The starting design is a helical, 84-residue minibinder that rests its first and third helices against a mostly helical surface of its target, a GntR family transcriptional regulator from Alteromonadales.

Target sequence: MTFSEHGVNMSPLINDDNSIYSRILNDIANSIFISGDRLVTTALAKKYNTSITPVREALKQLQGEGFVTVAPNSGARVAKFEYTTMRDVLEILQLLEPYLMEWFVNEHTAEDYQQLTELVEQMETADDLTFRQLDTLFHWNMYKVHYNQNAVNLWRKNRLTLMAIHSNVSLNSSRIEQSIQEHKEIMQALKERSMKKTLVAMNKHLGSSAQYWSRYIGKVIS

Starting design: SDEERSAELFRRLSSAMRSILEAGEAGDEKAVEDKYAAAQQAVEDFGSATGNDDLLSQLLVVAQAYRDFALREIRRRRRRRRRR

Predicted structure:
């Protein structure tokens, strides 16, 4: 099941592939709806070929999770995130992802490795949106079968929040090129099954990403 | 400054988390528990400086994940040695 004629299939990351909740969240994560955009219930019902009731229920759920704000007379909007929210998300991810990665270093199969290779190959010709989706799937494919599903769910929540924050900001070509090389370094370390090299490569990647987003998002959100 | 203090506290908490894994690599369950307690304190210090209860709660989940992984790896290696 797919959400997108405009990008990479994010369905595995969002557990309820057919719900209106999942469709709205996917469109936020893929920058179809960006921070501050008005989410009109009748327009959403038409867009998703459904009635108003499931749209309202989905918006309430998204509001409770912080992706949407709702006001009585101005309707629903994609949340505007503060810089401190992004900083907090990046800090959580910097601690969580190396932990999740360690399992994958030891446990990945040749098929797992091949799937990641294909994602990195696609990154080389991807535009900004597609690159961000591929980056998210790269990490998801490493973490999704980890035995600690509480940690995986925490990663998923924070990653989706980060994607929603990034909906207003593009990666410049220099950062994309740098990030591709960082992913290739991770791939080489995984091929060697080197825990030390993989952690170094991952920490470098996460640190560079945090530095880039902190510099650029702080200017846009504030 | 508040930003400098927050950054320092984050570095301390990051280091404390890594120490849990190092204790796990050394095969020392008591050290894992001791480093976990230190990491919990580092999270509390960082949380107090930020005033963000949700972030504090998430970081405690991460610290527990580090502890559980370290203990699991120690026990897995002991089982592998017995099979040899």

From helix 1, the binder's F10 and M17 lean on target L95. Along helix 3, L55, Q58 and L59 gather around target I92, while A65, Y66 and F69 cover target Y99. Binder N52 and Q58 add hydrogen bonds to target D88 and N158, respectively.

Each step makes a substitution in the best design so far, called the reference. All structures and binding outcomes here are computed from modelled interfaces, not measured.

## Step 1: R18A

After R18A, the binder is predicted to hold the target more loosely than the reference does. R18, on helix 1, only grazes target N203, yet with alanine there the binder cannot be placed with confidence. So faint a contact doesn't explain the loss. R18 stays.

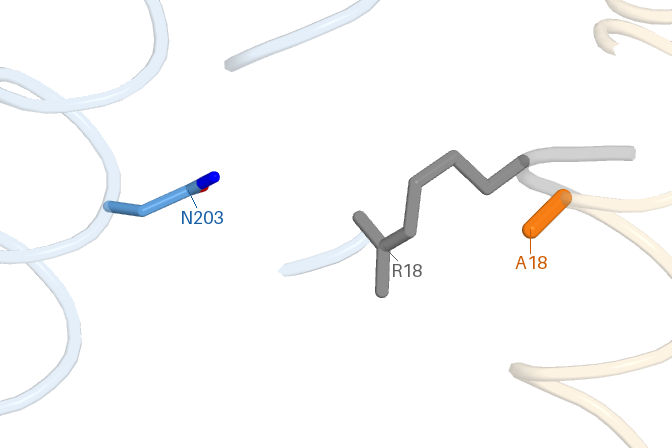
R18A beside target N203, with the old side chain in gray, the new one in orange and the target in blue. Here and below, any dashes link polar atoms that lie close in one sampled model; only those that persist from model to model count as bonds in the text.

## Step 2: Y66R

Y66R gives a binder that is expected to be far looser than the reference. Y66, on helix 3, lies against target Y99 and hydrogen-bonds to the backbone of target L95. With arginine, no reliable binding arrangement emerges. A flexible, charged chain probably cannot reproduce the way tyrosine holds a hydroxyl in place on a rigid ring.

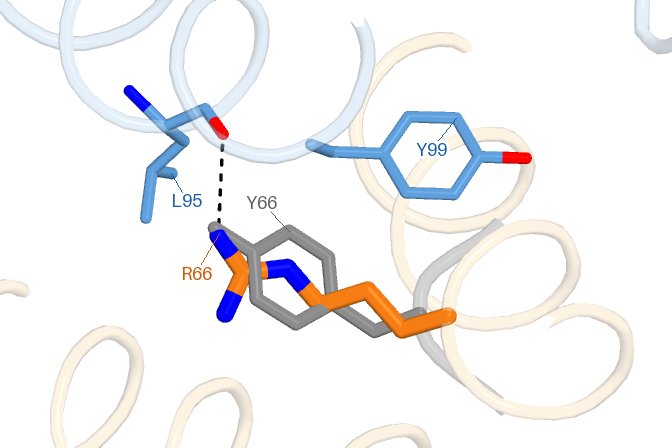
Y66R with target L95 and Y99.

## Step 3: Y66F

Y66F against the reference is a large predicted advantage for the reference. Phenylalanine keeps the ring but lacks the hydroxyl that bonds to the backbone of target L95, and the binder's placement again becomes uncertain. This suggests that ring packing alone is not enough, and Y66 is retained.

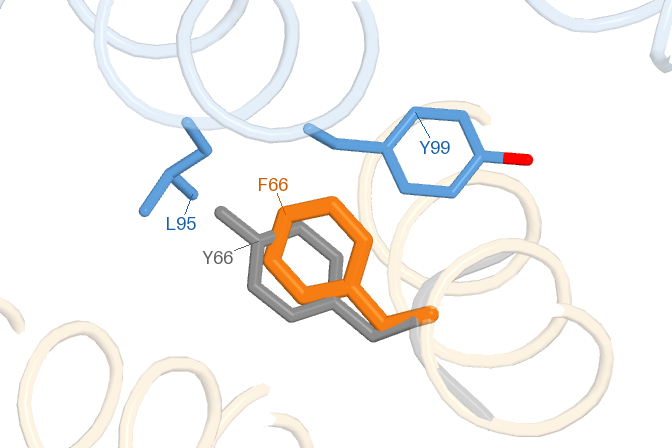
Y66F laid onto the earlier design's pose, with target L95 and Y99.

## Step 4: R72Y

With R72Y, the modelled grip is weaker than the reference's. R72, on helix 3, rests against target W103 and Y147, whereas the variant has no dependable fit. A stiff ring may be unable to settle against these aromatic residues as arginine's pliable chain does. The starting design remains the reference.

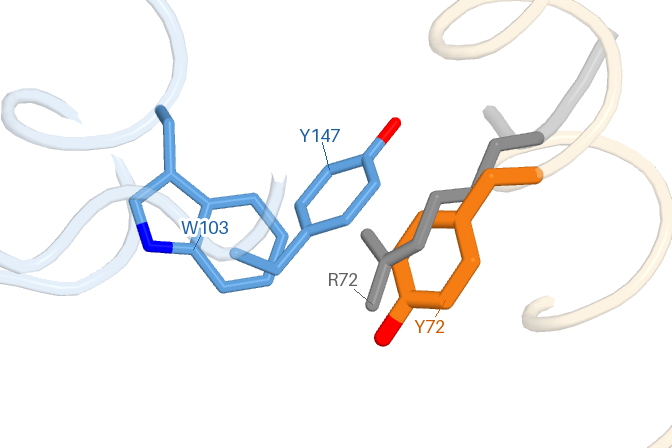
R72Y with target W103 and Y147.

## Step 5: S14Y

The prediction for S14Y is a far tighter binder. Serine, on helix 1, hardly reaches target L95, but tyrosine packs against it and hydrogen-bonds to target N203. The ring probably fills space over the leucine while its hydroxyl finds a polar partner, outweighing a lost contact between binder L59 and target I92. This variant becomes the reference.

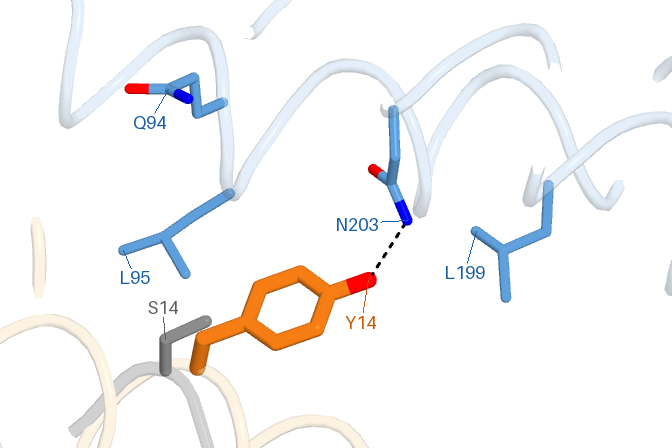
S14Y with target Q94, L95, L199 and N203.

## Step 6: V61F

Between V61F and the reference, the computed advantage goes to the variant. Valine, on helix 3, touches only target L154. Phenylalanine keeps that contact and extends to target N150 and A151, likely burying more surface. F61 is carried forward with Y14.

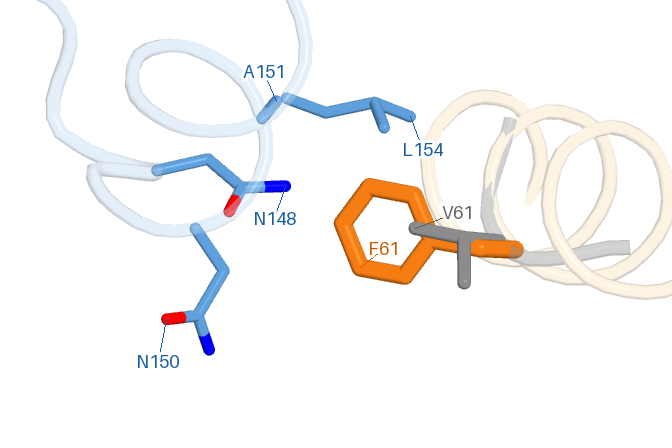
V61F with target N148, N150, A151 and L154.

## Step 7: T50R

After T50R, the binder is expected to hold on more tightly. Threonine, on helix 2, has no lasting contact with the target, while arginine forms salt bridges with target D88 and E91. It also lies against target R87, a like charge, but attraction to the acids appears to prevail. R50 joins the reference.

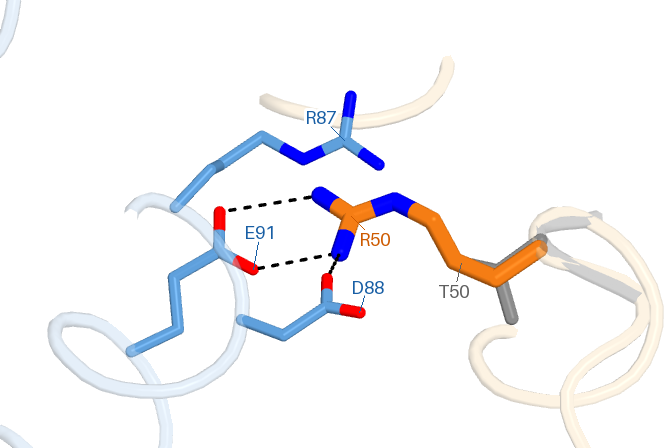
T50R with target R87, D88 and E91.

## Step 8: Q41R

Q41R leaves predicted binding on par with the reference. Neither glutamine nor arginine engages the target steadily from this spot on helix 2, so the added charge seems to have no partner. The substitution is not kept.

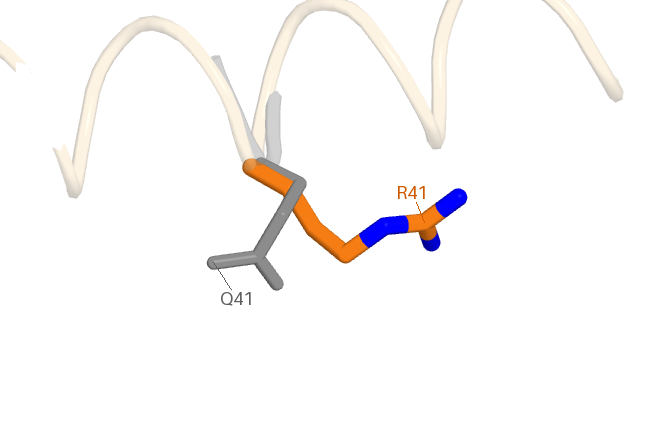
Q41R, with no target residue near enough to draw.

## Step 9: S57E

S57E versus the reference is a predicted tie. Although it sits on helix 3 next to the binder's interface residue Q58, position 57 makes no persistent target contact as serine or glutamate. S57 stays.

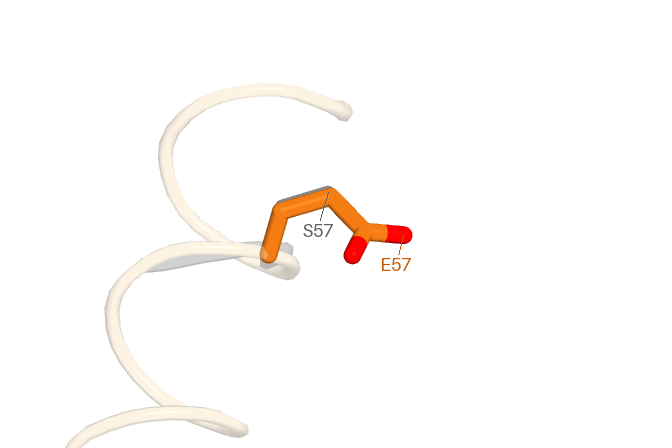
S57E, with no target residue close enough to show.

## Step 10: R50Y

With R50Y, the binder's computed hold is looser than the reference's. Tyrosine merely brushes target R87, and the salt bridges to target D88 and E91 disappear. Losing that charge pairing is the likely cost, and R50 is retained.

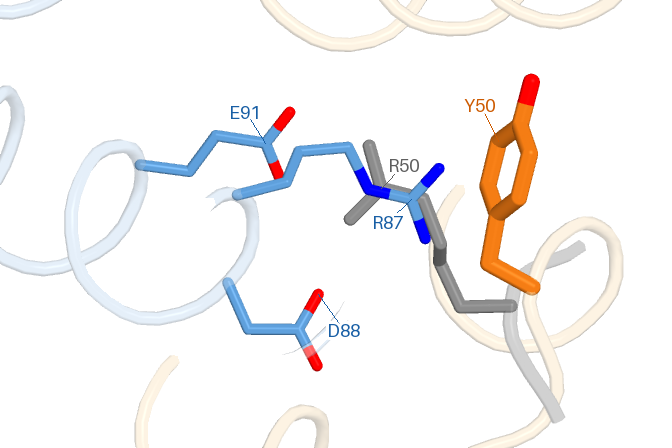
R50Y with target R87, D88 and E91.

## Step 11: L13A

L13A yields a binder modelled as about equal to the reference. Leucine, on helix 1, sits against target L95, which alanine scarcely reaches. Elsewhere, binder L59 gains contact with target L95 and binder F69 with target E102, while binder E25 comes near the like charge of E102. These shifts may offset one another. The reference keeps L13.

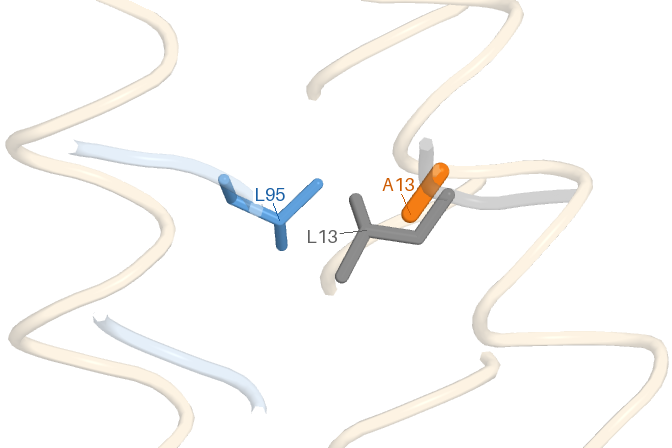
L13A with target L95.

## Step 12: R72M

Set against the reference, R72M comes out even in predicted binding. In the current reference, R72 packs against target Y147, and methionine does the same. Together with the earlier tyrosine result, this suggests that a long, flexible chain matters more here than charge. R72 stays.

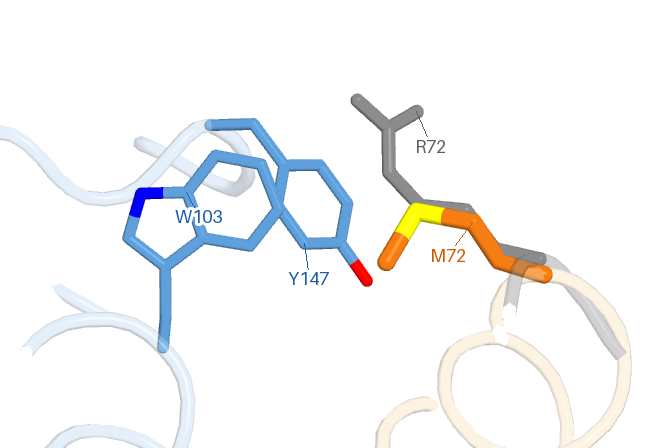
R72M with target W103 and Y147.

## Step 13: R50Q

After R50Q, the binder is predicted to grip less tightly than the reference. Glutamine is polar but shorter and neutral, and it only skims target R87, D88 and E91. Polarity alone apparently cannot replace arginine's salt bridges, and the substitution is dropped.

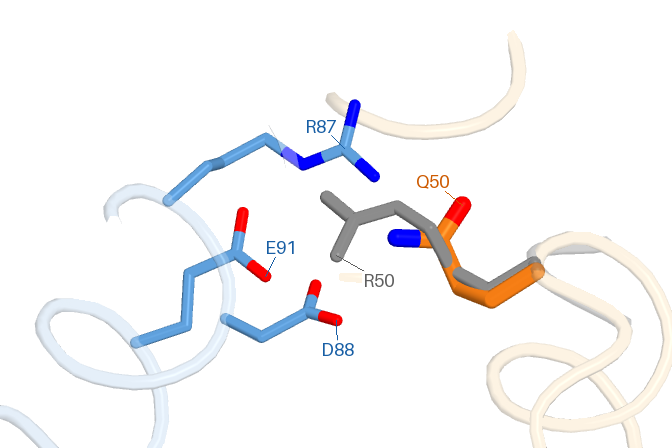
R50Q with target R87, D88 and E91.

## Step 14: L55Y

For L55Y, expected binding is level with the reference. On helix 3, tyrosine preserves leucine's packing against target D88 and I92 and adds a hydrogen bond to target E91. That bond may only repay the cost of drawing polar groups out of water. L55 is kept.

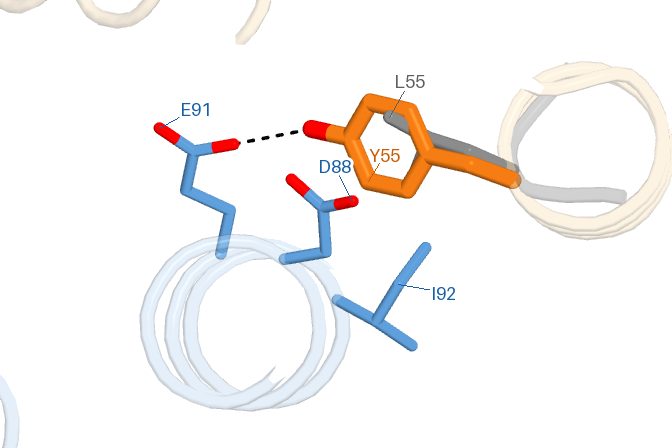
L55Y with target D88, E91 and I92.

## Step 15: R50F

R50F versus the reference favors the reference by a wide predicted margin. Phenylalanine gives up the salt bridges to target D88 and E91 and makes only glancing contact with target R87. A nonpolar ring seems especially ill suited to this charged patch, though the contacts don't show why the drop is larger than with tyrosine. R50 remains.

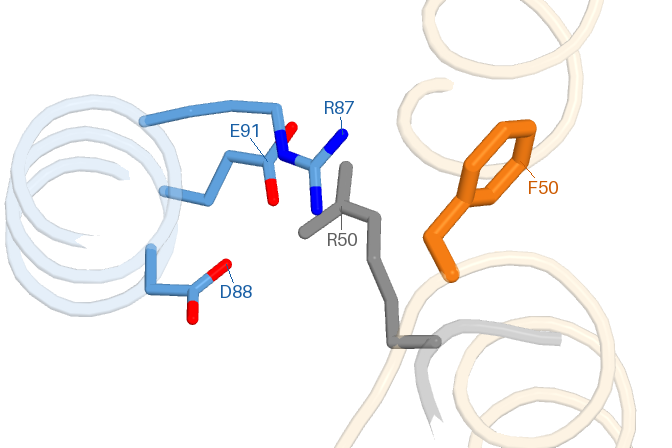
R50F with target R87, D88 and E91.

## Step 16: E3V

With E3V, the modelled hold is about as tight as the reference's. Near the start of helix 1, neither glutamate nor valine keeps steady contact with the target, which fits the unchanged outcome. E3 stays.

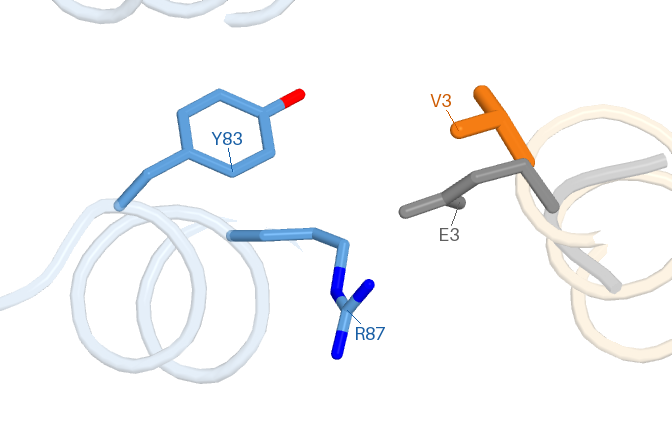
E3V with target Y83 and R87.

## The final design

The best design carries S14Y, T50R and V61F. It is predicted to bind far more tightly than the starting design, and its interface is modelled with confidence.

Final design: SDEERSAELFRRLYSAMRSILEAGEAGDEKAVEDKYAAAQQAVEDFGSARGNDDLLSQLLFVAQAYRDFALREIRRRRRRRRRR

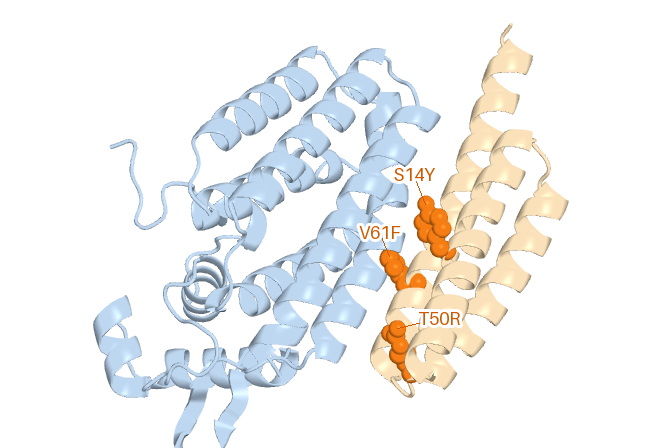
The whole final complex, with the target in pale blue, the binder in pale orange and the side chains that differ from the start as orange spheres.

## What this target wants

The predictions favor aromatic side chains around target L95 and Y99 that also make hydrogen bonds. On the binder, that means tyrosine at 14, reaching target N203, and tyrosine at 66, reaching the backbone of target L95. They also favor phenylalanine over valine at binder position 61, against target N150, A151 and L154, and a long, positive side chain at 50 to pair with target D88 and E91.

Arginine is preferred to alanine at binder position 18, where in the final model it forms a salt bridge with target E102 and rests on target L199. Binder position 72 suits a flexible chain, arginine or methionine, against target Y147. The substitutions tried at binder positions 3, 13, 41, 55 and 57 make little predicted difference.

The changes to avoid in the binder, by these predictions, are trimming R18 to alanine, putting tyrosine at 72, swapping Y66 for arginine or phenylalanine, and replacing R50 with a neutral side chain, above all a nonpolar ring.